# Reshaping a nanobody against the protease Prp

The surface that this nanobody covered on Prp, a ribosomal processing cysteine protease from a Bacillota bacterium, spanned a helix, the neighbouring strands and the loops around them. It mixed hydrophobic side chains with exposed backbone and several acidic residues. The structures and binding effects described here were predicted by a model, and none is an experimental finding.

Target sequence: MIEIKVKRDNKGNPVNIEIQGHALFAPHGNDIVCAAVSVLTQTIIFALEDLVGLKLPVKMEEGYLLIAPPAKMGKEQEEKCHLLLETMLLGLEETAKAYPRYILFKD

Starting nanobody: QVQLQESGGGLVQAGGSLRLSCAASGSISVIFTATWYRQAPGKQREWVATMMLVFYRGYASSVEGRFTLSRDNAKNTVYLQMNSLKPEDTAVYYCNLTPLRDSYWGQGTQVTVSS

Predicted complex (target, then binder):
């Protein structure tokens, strides 16, 4: 199972996104749930670095990813960062709806 | 500019083990997909294993259960642990790292498994 925890500030913006575990959906490189989570997270972090110019502090280990926006951002960067992080969460939420036994959003 | 250094190949008896390393140097994002390929003499290059970020890992059916991917983020290094080696695993092994839209290849490391 993959567990996703989202911490938000008073304005509802994500300030901490923690993703951990493995879906264990299928063996033999057929774990499409893990592949979807990897693509969604990888793409958004790449977009923040390449398209927005933000190097996020990312903690990562096997089956663990912690994403937090940097404390200091320009106003335009901050707006794009929030949009991209919400886009990532939207994709993860839709994936969780499709695979409810494999992805869980937690408080 | 990213440069890859592959290591850990060599000659080993059938049933033995090797650990291949793919070390990235230079300015590389820790966010990348890592893929191992191999090419035996007279054969086309074949996919061996892929790791996408920290969640997805895939293996060719011929190596499933014998080969294991891992990474050390502090060293920007990807590993391929190869156990229960067979003569048909003899090949040059290539590491490919794809951070963002770029693609980097190593020079390859020879693995020879004697019967």
């Amino acid at each position: 199972m993959i567990e996703i925890k989202v911490k938000r500030d008073n304005k509802g913006n994500p300030v901490n996104i923690e993703i951990q575990g493995h879906a264990l959906f299928a063996p033999h490189g057929n774990d499409i749930v893990c592949a979807a989570v990897s693509v969604l997270t990888q793409t958004i972090i790449f977009a923040l670095e390449d398209l927005v110019g933000l190097k996020l502090p990312v903690k990562m280990e096997e089956g663990y990813l912690l994403i937090a926006p940097p404390a200091k951002m320009g106003k335009e960067q901050e707006e794009k960062c929030h949009l991209l992080l919400e886009t990532m969460l939207l994709g993860l939420e839709e994936t969780a709806k499709a695979y409810p036994r494999y992805i869980l959003f937690k408080d | 500019q990213v440069q890859l250094q592959e290591s850990g190949g060599g000659l080993v008896q059938a049933g033995g083990s090797l650990r291949l390393s793919c070390a990235a140097s230079g300015s590389i994002s820790v966010i990348f997909t890592a893929t191992w390929y191999r090419q035996a003499p007279g054969k086309q290059r074949e996919w061996v294993a892929t790791m996408m970020l920290v969640f997805y890992r895939g293996y060719a059916s011929s190596v499933e259960g014998r080969f294991t991917l891992s990474r050390d983020n502090a060293k920007n290094t990807v590993y391929l642990q190869m156990n229960s080696l067979k003569p048909e695993d003899t090949a040059v092994y290539y590491c490919n790292l794809t951070p963002l839209r770029d693609s980097y290849w190593g020079q390859g490391t020879q693995v020879t498994v004697s019967s």

Residues are numbered sequentially along each chain, without an antibody numbering scheme. At the start, the binder's CDR2, from M52 to R57, reached from the helix at target C34 to Q42 across to the strand carrying target M60. CDR1 and CDR3 met the helix further along, between target Q42 and D50. Each mutant was made from the working design, the best one so far, and compared with it.

## G58->K

Binder G58, in CDR2, only grazed target G29. With lysine there, predicted affinity decreased. The new side chain lay against target G29, but binder M52 and Y56 both lost their backbone hydrogen bonds to target S38. The lysine may have nudged the loop out of position, and it was not kept.

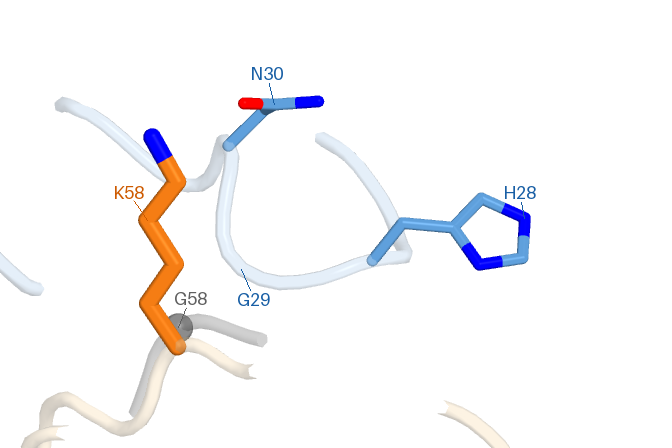
G58->K near target H28, G29 and N30, with the old side chain in gray, the new one in orange and target residues in blue. Here and below, any dashes link polar atoms that lie close in one sampled model; a bond that most other predictions lack is treated as absent in the text.

## P99->M

In CDR3, binder P99 made marginal contact with target F46. The methionine mutant ranked about level with the working design. Its flexible side chain found no steady partner on Prp, which probably explained the lack of effect.

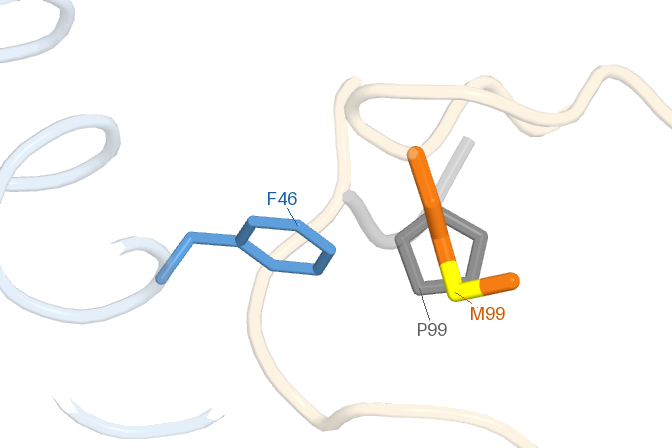
P99->M beside target F46.

## P99->W

The same proline, at the fringe of target F46, was next swapped for tryptophan. Predicted binding was essentially unchanged. The indole did rest against F46, but extra aromatic contact here apparently added little, and proline stayed.

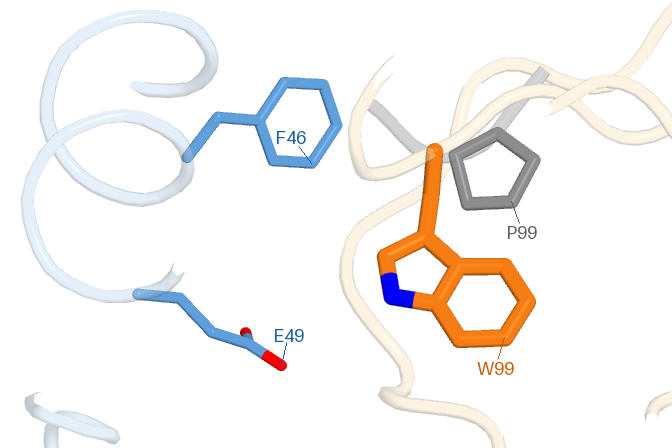
P99->W with target F46 and E49.

## T33->I

Binder T33, in CDR1, hydrogen-bonded to target Q42. Isoleucine left predicted affinity about where it had been. Lacking a hydroxyl, it only brushed Q42, while binder R101 gained contact with target F46. Either the hydrogen bond was worth little or its loss was offset. Threonine remained.

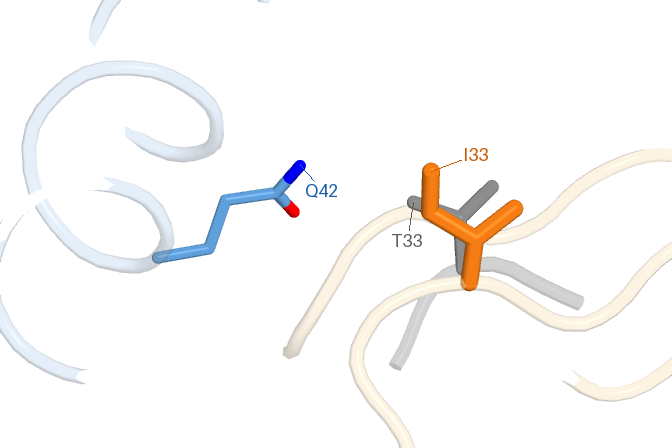
T33->I next to target Q42.

## I31->G

Binder I31 sat against the hydrophobic helix residues I45 and F46 of the target. When it was cut back to glycine, predicted affinity rose. The backbone of G31 now hydrogen-bonded to target Q42, and binder L53 reached target I45. Removing a branched side chain probably let CDR1 approach the helix closely enough to use its main chain. This mutant became the working design.

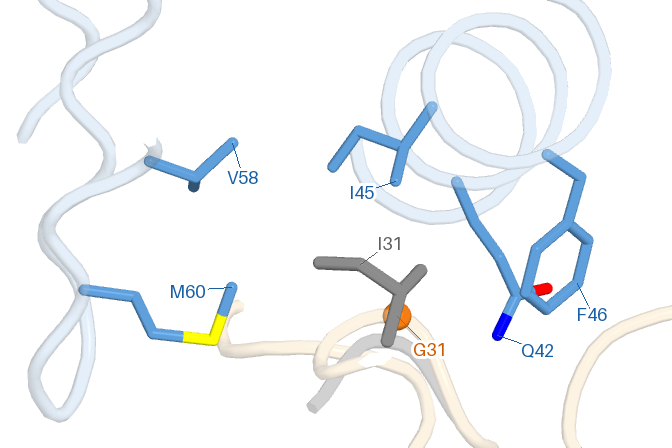
I31->G among target Q42, I45, F46, V58 and M60.

## L100->I

Binder L100, in CDR3, leaned on target F46 and D50. Its isomer isoleucine made no real difference to the ranking. It touched the same residues, as might be expected from a side chain of equal size and similar character, and was not adopted.

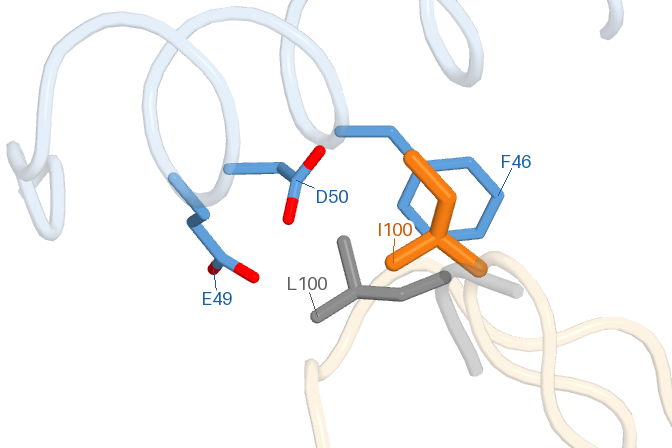
L100->I facing target F46, E49 and D50.

## L100->A

The leucine against target F46 and D50 was then shortened to alanine. Predicted binding was stronger. A100 still touched F46 but no longer D50, and binder R101 lost its salt bridge to D50. The contacts alone did not explain the gain, though a large nonpolar group may have been a poor neighbour for a carboxylate that favours water or polar partners. Alanine was carried forward.

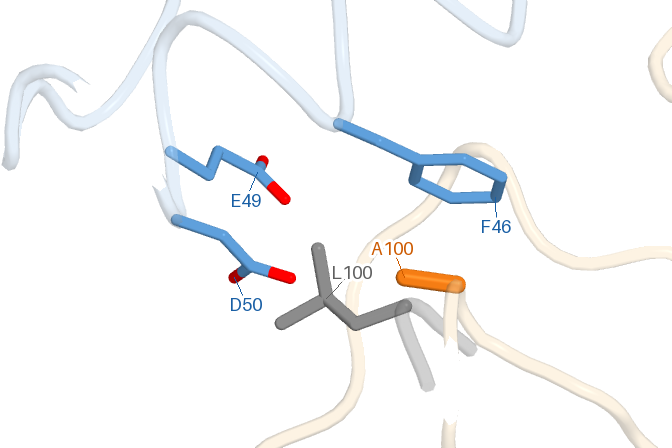
L100->A facing target F46, E49 and D50.

## F55->W

Binder F55 filled a largely hydrophobic pocket lined by target I19, C34, V37, G63 and L65, and its backbone hydrogen-bonded to target H22 and S38. With tryptophan, predicted affinity held steady. The larger ring kept the pocket contacts, reached target S38 and T41, and hydrogen-bonded to the backbone of target G21, but the original backbone bonds were gone. This looked like an even trade, and phenylalanine stayed.

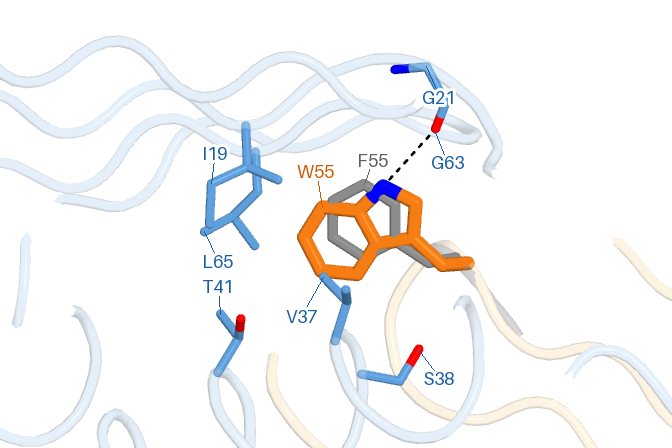
F55->W with target I19, G21, V37, S38, T41, G63 and L65.

## F55->E/Y56->H

These swaps replaced the pocket phenylalanine and its neighbour, binder Y56, which lay against target G29 and A35 and hydrogen-bonded to the G29 backbone and to S38. Predicted affinity fell sharply. The model could no longer place the binder reliably, so there were no new contacts to interpret. Burying a carboxylate in a hydrophobic pocket would be costly, but the two effects could not be separated. The mutant was dropped.

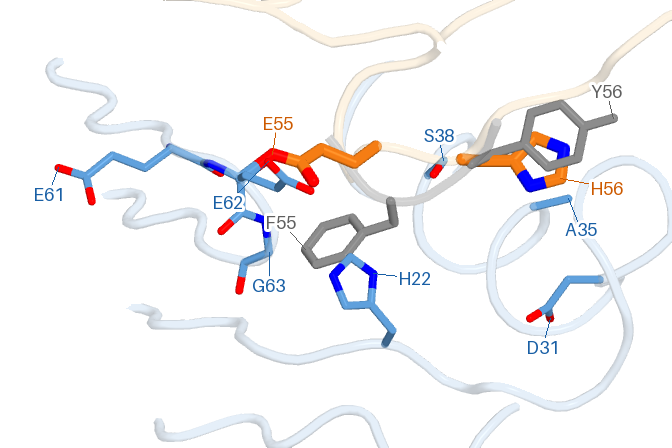
F55->E/Y56->H with target H22, D31, A35, S38, E61, E62 and G63.

## P99->A/A100->S

Binder P99 still just skimmed target F46, and A100 rested on the same ring. The double mutant ranked higher and took over as the working design. Both new residues touched F46, and the S100 hydroxyl hydrogen-bonded to target D50. Elsewhere, binder R57 lost a backbone bond to target G29, and binder Y59 lost its packing against target H28. A small polar group plausibly suited the aspartate, and removing proline may have relaxed the loop, but neither swap was tested alone.

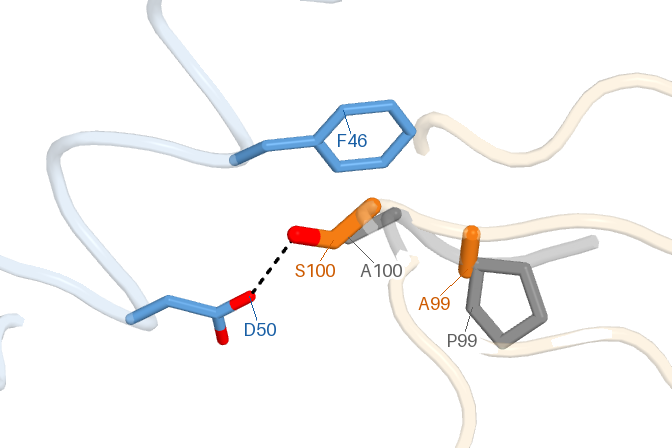
P99->A/A100->S beside target F46 and D50.

## Y59->L

Binder Y59, at the end of CDR2, had only glancing contact with target H28 and G29. Predicted binding was much the same with leucine. It stayed equally distant, suggesting a peripheral position, and the tyrosine was retained.

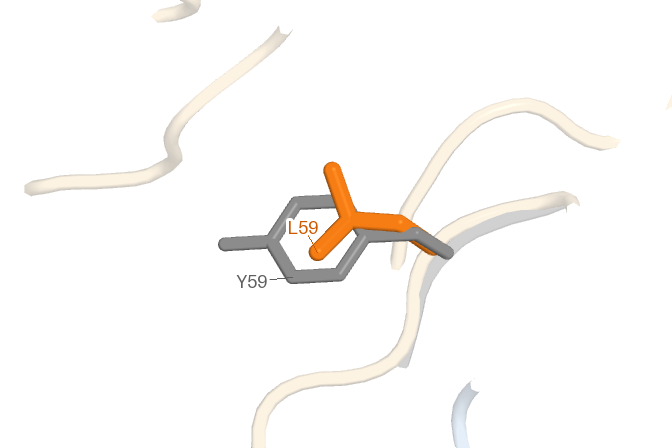
Y59->L, with no target residue close enough to be drawn.

## F32->G/Y56->F

Binder F32 hardly met target Q42 and F46, whereas Y56 covered target G29, C34 and A35 and hydrogen-bonded to the G29 backbone. Together, the swaps greatly decreased predicted affinity and were discarded. F56 kept the packing and its backbone bond to target S38 but had no hydroxyl for G29. G32 remained marginal, yet nearby binder S29 lost target F46 and E49, and binder V30 lost target M60. F32 may have braced CDR1 from within, although the missing hydroxyl could also have been responsible.

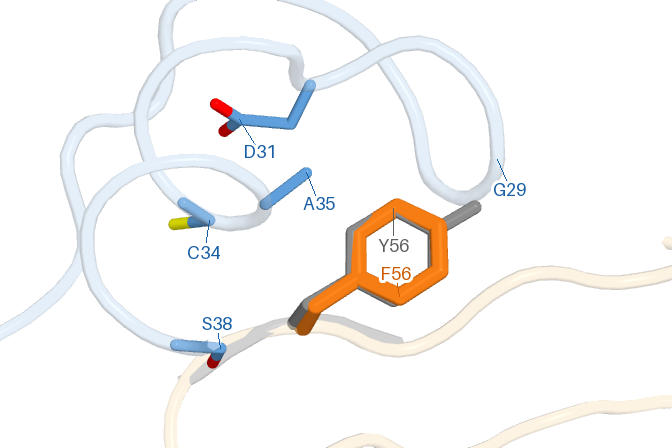
The Y56->F swap with target G29, D31, C34, A35 and S38.

## G58->P

Binder G58, still lightly touching target G29, was changed to proline. The mutant ranked lower, so glycine stayed. The ring pressed against G29, and binder M52 and F55 gained packing with target S38, while binder Y56 lost target C34. As with lysine, closer contact brought no benefit, perhaps because the loop needed glycine's backbone freedom.

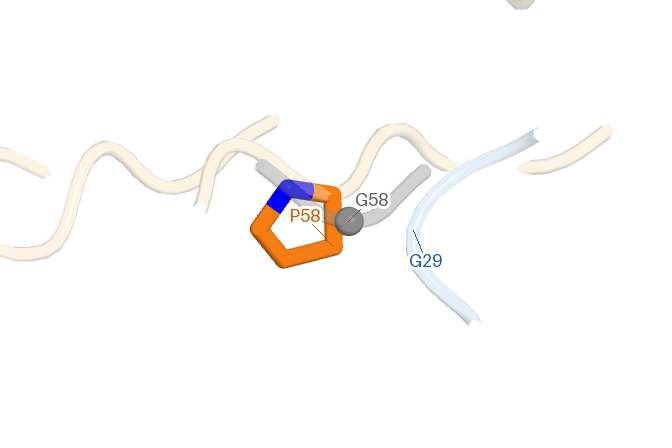
G58->P next to target G29.

## S29->H

In CDR1, binder S29 touched target F46 and hydrogen-bonded to target E49. Histidine made predicted binding weaker. It kept both interactions and also lay against E49, but binder Y56 lost target C34, and binder framework residue N73 lost its packing on target M60. The bulkier ring may have shifted the whole binder slightly. Serine was kept.

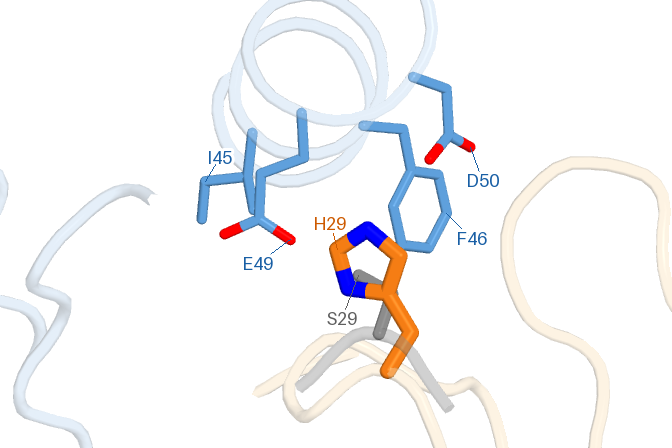
S29->H with target I45, F46, E49 and D50.

## G58->S

Serine offered a much smaller change to the binder glycine that skirted target G29. Predicted affinity fell, and the swap was set aside. S58 scarcely touched G29, and binder R57 and Y59 regained their contacts with that target loop, so the contacts did not account for the drop. Since lysine, proline and serine all lost ground, the likeliest reading was that CDR2 needed a conformation or tight spacing best allowed by glycine.

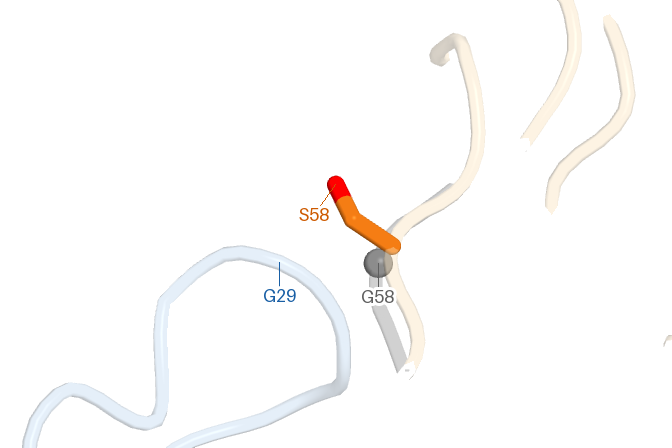
G58->S next to target G29.

## F55->T/Y56->T

Binder F55, in the pocket by target I19 and L65, and Y56, over target G29 and A35, both became threonine. This mutant ranked far lower and was abandoned. No dependable binding arrangement emerged. Short, polar side chains probably could not fill the space left by the rings, and because no charge was introduced, the loss of the aromatic pair seemed damaging in itself.

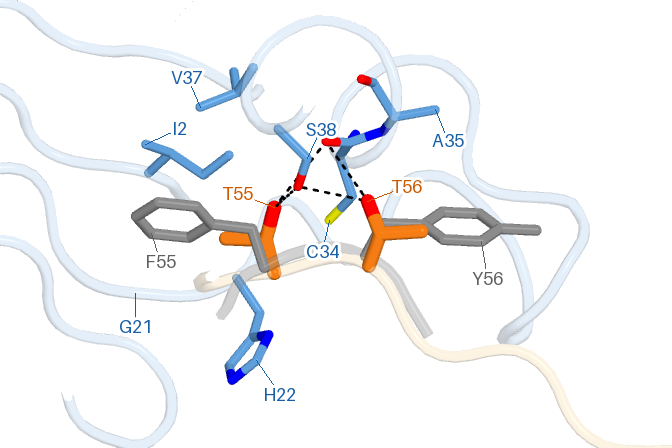
F55->T/Y56->T with target I2, G21, H22, C34, A35, V37 and S38.

## V30->H/L53->I

Binder V30 rested on target M60, and binder L53 lay across target T41, Q42 and M60. Predicted affinity showed no appreciable change. H30 still touched M60, while I53 kept Q42 and M60 and exchanged T41 for target S38 and L65. The patch appeared to tolerate some reshaping, and neither swap was carried forward.

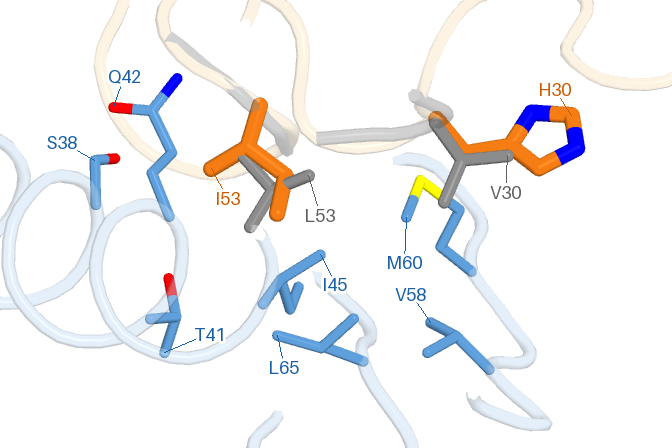
V30->H/L53->I with target S38, T41, Q42, I45, V58, M60 and L65.

## The resulting design

The best design overall came from the P99->A/A100->S mutant and differed from the start by I31->G/P99->A/L100->S. It ranked far higher than the starting nanobody, and its interface was predicted with confidence.

Final nanobody: QVQLQESGGGLVQAGGSLRLSCAASGSISVGFTATWYRQAPGKQREWVATMMLVFYRGYASSVEGRFTLSRDNAKNTVYLQMNSLKPEDTAVYYCNLTASRDSYWGQGTQVTVSS

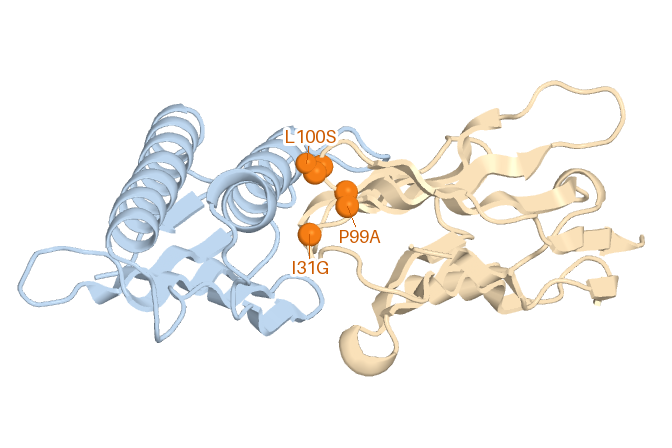
The whole final complex, with the target in pale blue, the binder in pale orange and the side chains that differ from the start as orange spheres.

## What Prp wanted from a binder

The predictions favoured an interface anchored by CDR2: a large aromatic residue at binder position 55, in the pocket of target I19, C34, V37 and L65, and tyrosine at 56, over target G29 and A35. Around them, binder M52, L53 and V54 supplied hydrophobic packing, the loop's backbone bonded to target H22, S38 and G63, and binder R57 paired with target E62.

Along the target helix from Q42 to D50, the predictions favoured small binder residues: serine at 29 for E49, glycine at 31 for a backbone bond to Q42, and alanine at 100 or, together with alanine at 99, serine facing D50. Added bulk at 99 brought nothing. The changes to avoid, by the same predictions, were replacing binder G58, enlarging S29 to histidine, exchanging the aromatic pair for smaller polar or charged residues, and removing the F32 ring together with the Y56 hydroxyl.